# Tuning a minibinder against an Apea-like HEPN domain

The target comes from an Apea-like HEPN domain-containing protein of Actinomycetota: MQAQCLALRDGEYSSAILRSAQACEVLFDGILGLLLWEELGGAPHADGPVDKAAEIFSNDLRPRLKNAYHPLLGGRWNLTEKGTLSDWSELVATPRNRIVHRGYQPRADEAAEALNATQALDDFITGLVAARAKRFPRTALMWVTEQGLMDAGKWPLVRAFARERQRSEPPWRDNYASWRQRVDATITPRRRKKSQ

The starting design is an 82-residue minibinder: SPVYREIMRLIARLDSGMRIFAYRKVAMGLLRAMRLRLGASPEEKARVLERKLREVRRFVEVLLRLNERDRRRWRAAGGRRR

Computed backbone of the complex, before any changes:
Amino acid sequence: MQAQCLALRDGEYSSAILRSAQACEVLFDGILGLLLWEELGGAPHADGPVDKAAEIFSNDLRPRLKNAYHPLLGGRWNLTEKGTLSDWSELVATPRNRIVHRGYQPRADEAAEALNATQALDDFITGLVAARAKRFPRTALMWVTEQGLMDAGKWPLVRAFARERQRSEPPWRDNYASWRQRVDATITPRRRKKSQ
Amino acid sequence: SPVYREIMRLIARLDSGMRIFAYRKVAMGLLRAMRLRLGASPEEKARVLERKLREVRRFVEVLLRLNERDRRRWRAAGGRRR
């Protein structure tokens, strides 16, 4: 982010789109990791299984949308129907690829649209996670937060669970991060073997 | 910017799991600032960005305090970090 900021005197609109694309990658990967830890990875523990999550992260985006995001969160996770995902593809991913591969010079309205589509993606994910807080209470508390769940009217779904967590479980963020590091390490050797 | 570098240093002090949450909030906050000031003069953009960076630094400092509080609570309850 710092290096990109420093490069931007001529490329403000390009930078807005590139940063939007990077933020969307953080949103996609971040939420999926938390959901898989809670569903498959033996949350709240750091030493739970990683192989299934590594397999899912090894898939291309379309299989992940269909076979992971949609079953875990519900909602519209396809690129063909008009909505948040098609907006991301058209307004963020496509212009980003043009910039990276062709030096495309985007207009101000394209930059504004990418920024808006990125915010809409975060809102879309956050809303679905809040709606699933009973199924994924640790993910909801970490991603949406207590205040976000109150604002959405979803705090009652997890209140009793949150109180017990503070007293009986290890720090979730530390254990998730350790587990996720193991997932990432598993993806790297698996992907390398597959391409040989 | 010096403030941006300090934010990244502060984030590095968080437990690794906490860093992911800080990165998301930093990214989304700065993108919002960019959206609001797209096309403004260089001077106006610098002022808005600097204000946002100071807000983000305060946020990360809160996360650092919560991180240490959670560690203390876990240790006091006799728990293990593993």

The site is mostly helical. One end includes the target's E12, A16, R19 and L115, the middle holds T118, Q119 and D122, and the other end has W143, Y176 and a loop around P170. The binder lays its second helix across this surface, with further contacts from the following loop and third helix.

All structures and binding effects described here are computed, and none has been measured. Each design makes one replacement in the incumbent, the best design so far. Replacements always refer to binder residues.

## Along the second helix

The first design is L31F. The original leucine sits among the target's R19, S20, L115 and T118. The variant is predicted to bind more weakly, so leucine stays. No reliable binding arrangement emerges with phenylalanine, perhaps because its rigid ring is too bulky for a space that leucine fits.

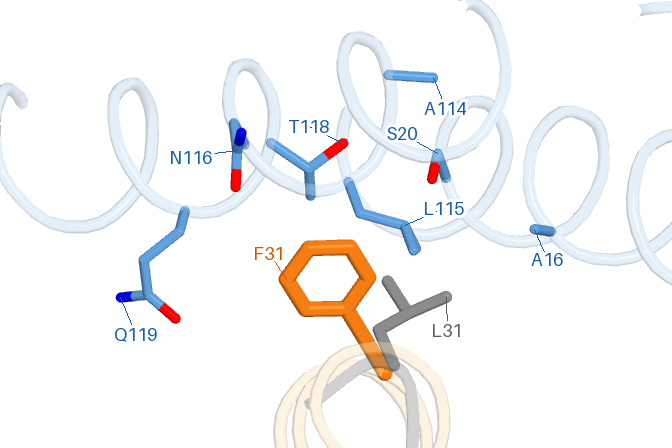
L31F near the target's S20, L115 and T118, with the old side chain gray, the new one orange and target residues blue. In every panel, a dashed line is a polar contact in that particular model; only those that persist from model to model count as bonds in the text.

R24L replaces an arginine that lies against the target's L27, D122 and W143, forms a salt bridge with D122, and hydrogen bonds to T126 and the W143 backbone. Predicted affinity is higher, and this design becomes the incumbent.

Leucine meets the target's V26, L27 and W143, and the binder shifts. Its F21 reaches target W143 and Y176, and its F59 reaches T145, while its I20 leaves Y176 and its M34 leaves R19. A nonpolar fit here may be worth more than arginine's polar bonds, which come at the cost of stripping water from a charge.

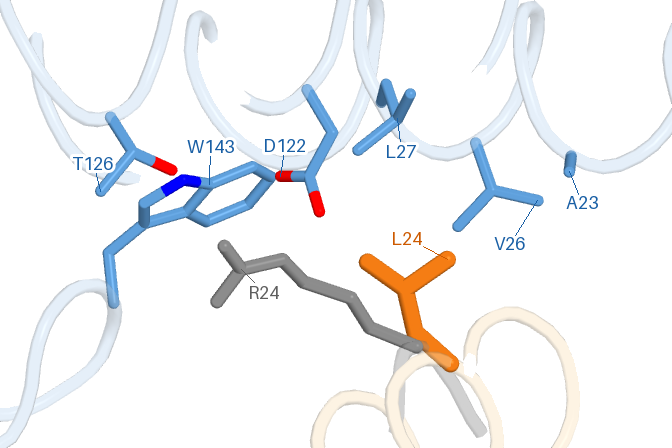
R24L with the target's V26, L27, D122, T126 and W143.

R35A shortens an arginine that touches the target's A112, L115 and N116 and hydrogen bonds to N116. It comes out behind in the prediction and is dropped. Alanine reaches only L115, suggesting that the longer side chain's contacts help this incumbent.

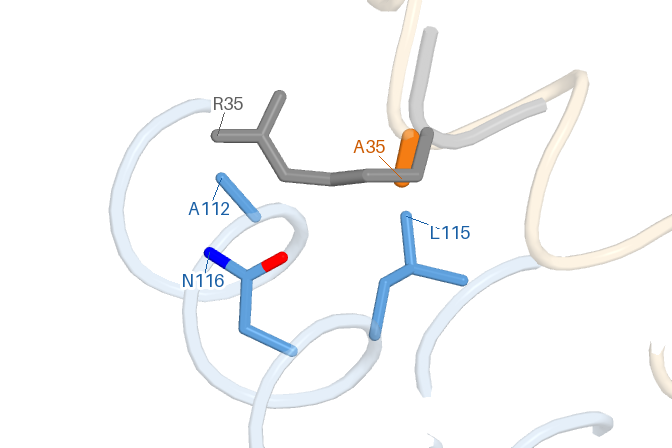
R35A beside the target's A112, L115 and N116.

R37S changes an arginine that only grazes the target's E12. The design is predicted to bind much more tightly and takes over as incumbent. Serine is just as marginally in touch with E12, so the contacts do not explain this large gain.

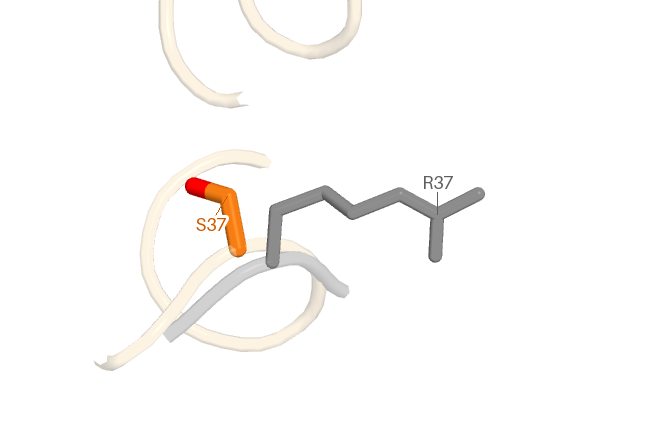
R37S, with no target residue close enough to be drawn.

F21A removes a ring that rests against the target's G30, L34, M142, W143 and Y176. The replacement is computed to be favorable, making the incumbent R24L+R37S+F21A.

Alanine only skims the target's M142, W143 and T145, but the binder's neighboring I20 now settles against target L34, W143 and Y176. Binder L24 loses target V26, F59 loses T145, and R32 loses a hydrogen bond to Q119. The ring may have been keeping I20 from a better fit on the same patch.

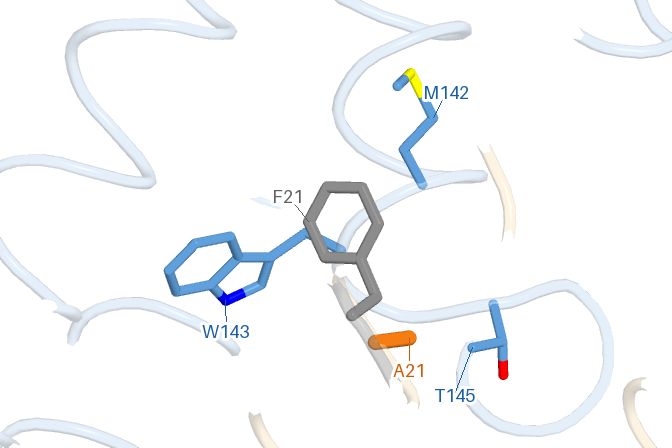
F21A near the target's M142, W143 and T145, with the old binder laid onto the new pose.

R35A returns on this new background, where the arginine still touches target A112, L115 and N116 and keeps its hydrogen bond. This time predicted affinity is about the same, and the incumbent stands. Alanine again retains only L115, and binder I20 loses target W143. The value of this arginine apparently depends on the rest of the binder.

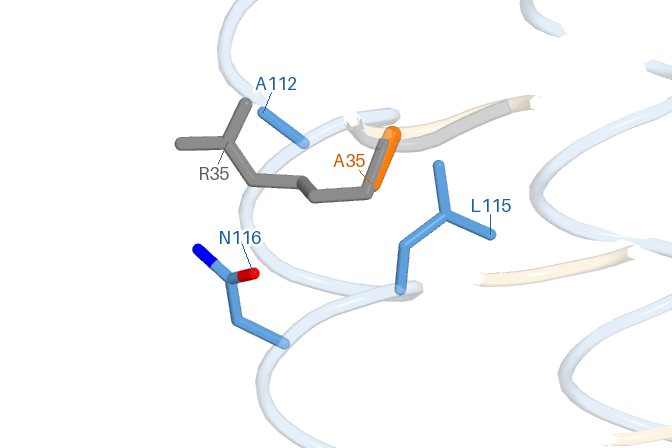
R35A on the later background, with the target's A112, L115 and N116.

S16P replaces a serine that hydrogen bonds to D174 in the target's loop. The prediction hardly moves, and serine is retained. Proline leans on D174 without the hydrogen bond, which suggests that the bond is worth little or that the new contact offsets it.

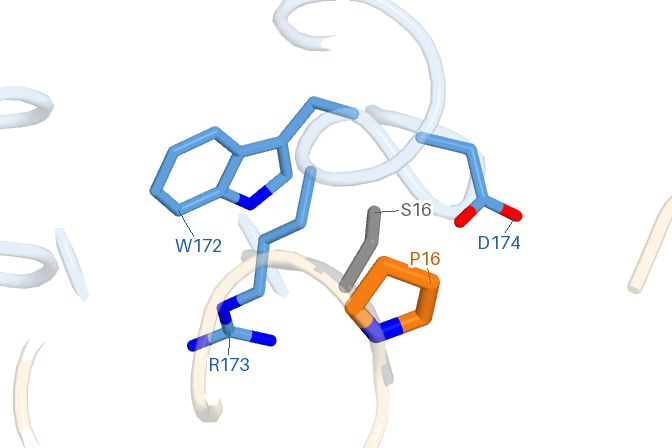
S16P beside the target's W172, R173 and D174.

M34K puts a charge where methionine lies across the target's A16, R19 and L115. Predicted affinity is far lower, so the incumbent holds. The variant cannot be placed on the target with confidence. A likely cause is that lysine brings a positive charge onto a largely nonpolar patch, next to the positive R19.

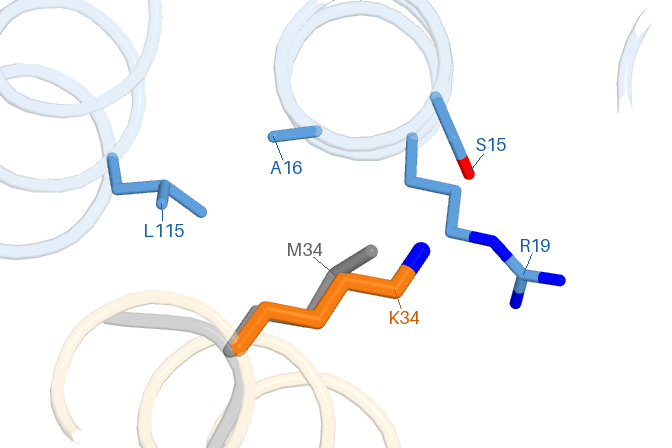
M34K laid onto the earlier design's pose, near the target's A16, R19 and L115.

## The third helix and the middle of the site

L66Q changes a third-helix leucine that touches the target's E146. The design comes out level in the prediction and is not carried forward. Glutamine touches E146 too, so this contact does not seem to require a hydrophobic side chain.

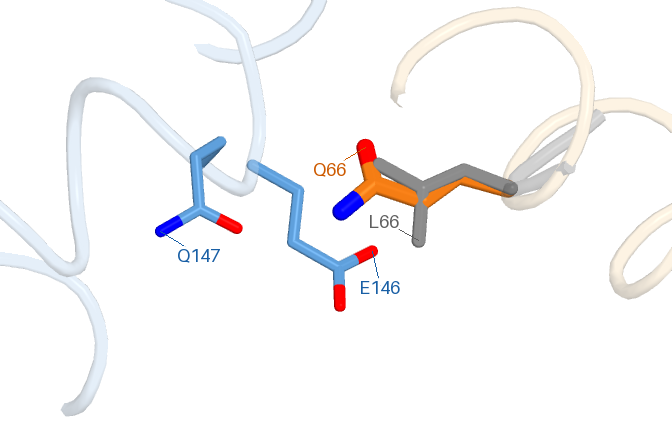
L66Q with the target's E146 and Q147.

On the second helix, M28H replaces a methionine that spans the target's T118, Q119 and D122. It is computed to be strongly unfavorable, and methionine remains. The binder adopts a different pose, with histidine against target L115. The short polar ring probably cannot follow the surface as a flexible methionine does.

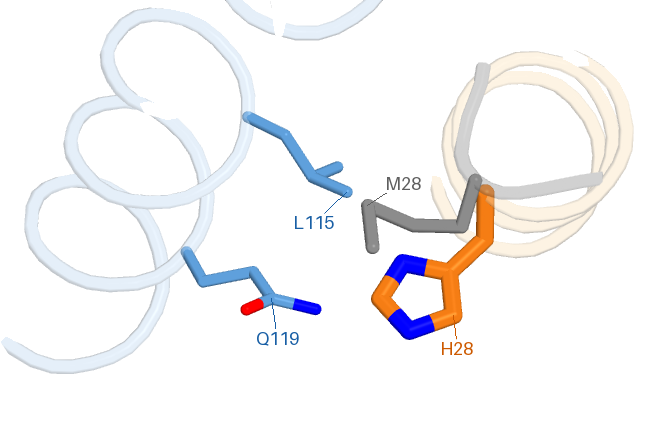
M28H near the target's L115 and Q119, with the old binder laid onto the new pose.

W74Y exchanges aromatic rings where the binder's third helix meets the target's R167, S168 and P170. Predicted binding is essentially unchanged, and the incumbent keeps tryptophan. Tyrosine lies against target P170 and P171. Aromatic rings often pair well with proline, and either seems adequate here.

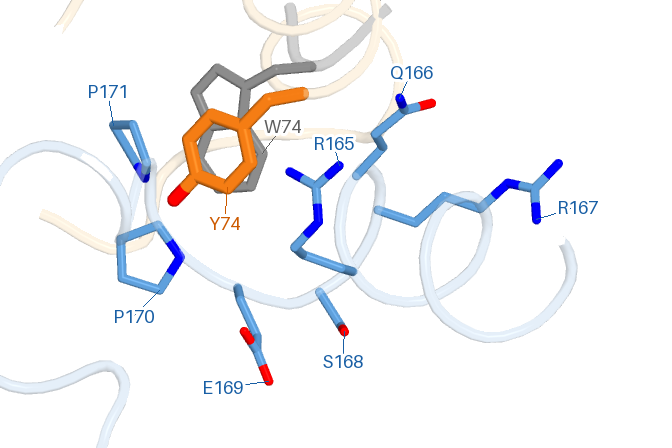
W74Y alongside the target's R167, S168, P170 and P171.

M28D tries aspartate in place of the methionine that covers target T118, Q119 and D122. This design falls far behind in the prediction and is set aside. It has no dependable modelled pose. Repulsion from D122 could contribute, but the histidine result suggests a shared cause: losing a long nonpolar side chain.

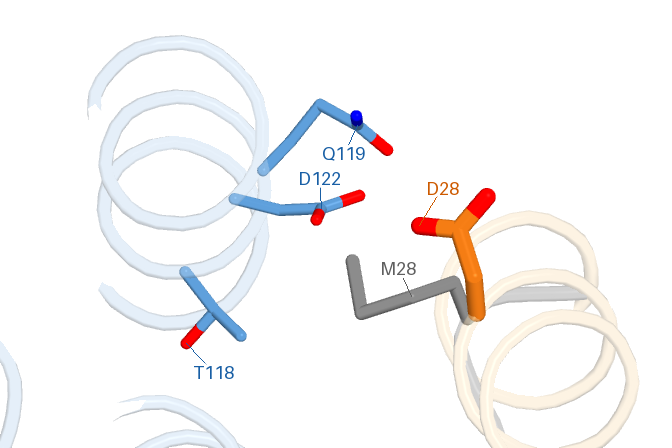
M28D laid onto the earlier design's pose, with the target's T118, Q119 and D122.

## The patch around target R19 and L115

L31G removes the side chain nestled between the target's R19, S20 and L115. The variant is predicted to bind far more weakly and is discarded. No convincing complex is found. Glycine probably leaves a gap and loosens the helix. Taken with L31F, this points to a position that needs filling with the appropriate size and shape.

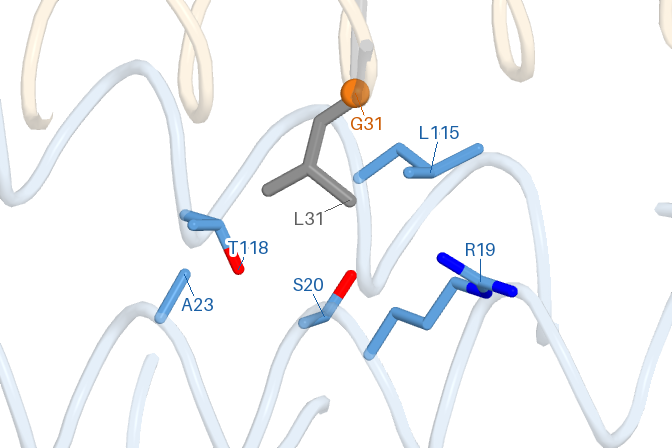
L31G laid onto the earlier design's pose, among the target's R19, S20, L115 and T118.

M34Q substitutes a neutral amide of similar length for the methionine on target A16, R19 and L115. Predicted affinity is lower, and methionine stays. Glutamine keeps only A16. Farther away, binder D15 gains contact with target W172 and R173, including a hydrogen bond to the R173 backbone, while binder S16 loses its bond to D174. Polarity itself seems costly at position 34, with lysine's charge costlier still.

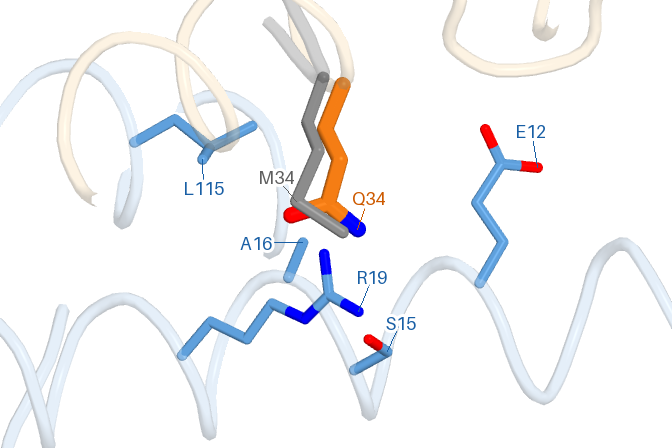
M34Q near the target's A16, R19 and L115.

## The rim near target Q166

R73A trims a third-helix arginine that just brushes the target's Q166. The replacement is computed to be roughly neutral, leaving the incumbent in place. Alanine makes only glancing contact with target R167, consistent with a peripheral position.

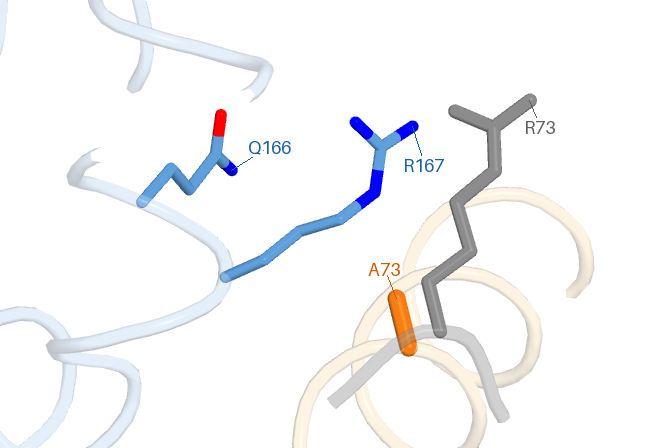
R73A beside the target's Q166 and R167.

## What this target wants

The best design overall is R24L+R37S+F21A. It is predicted to bind far more tightly than the start, and its interface is modelled with confidence.

Its sequence is: SPVYREIMRLIARLDSGMRIAAYLKVAMGLLRAMRLSLGASPEEKARVLERKLREVRRFVEVLLRLNERDRRRWRAAGGRRR

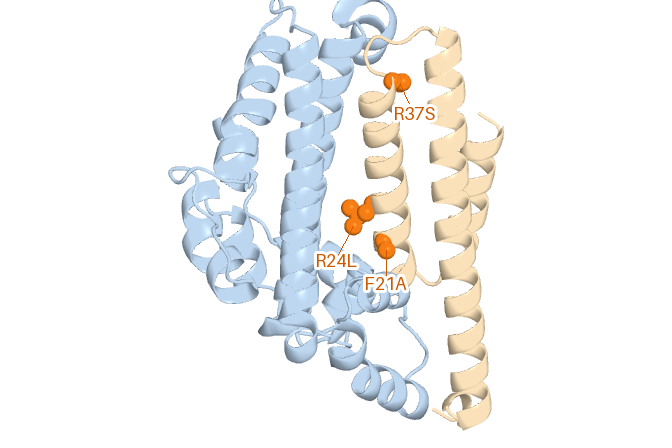
The whole final complex, with the target pale blue, the binder pale orange and the side chains that differ from the start as orange spheres.

The predictions favor a nonpolar stripe along the binder's second helix. I20 and L24 cover the region of target W143, M28 spans T118, Q119 and D122, and L31 and M34 share the patch at R19 and L115. Beside that stripe, they prefer a small alanine at binder position 21 and, for reasons the contacts leave open, serine over arginine at 37.

The binder's L38, G39 and K45 all meet target E12, though no replacement tests them. Binder R35 helps in one background and is dispensable in another, while positions 16, 66, 73 and 74 tolerate the replacements tried.

Above all, the predictions favor keeping flexible, nonpolar methionines at binder positions 28 and 34 and a leucine-sized side chain at 31. That means avoiding polar or charged residues at 28 and 34, and avoiding both a bulky ring and a missing side chain at 31.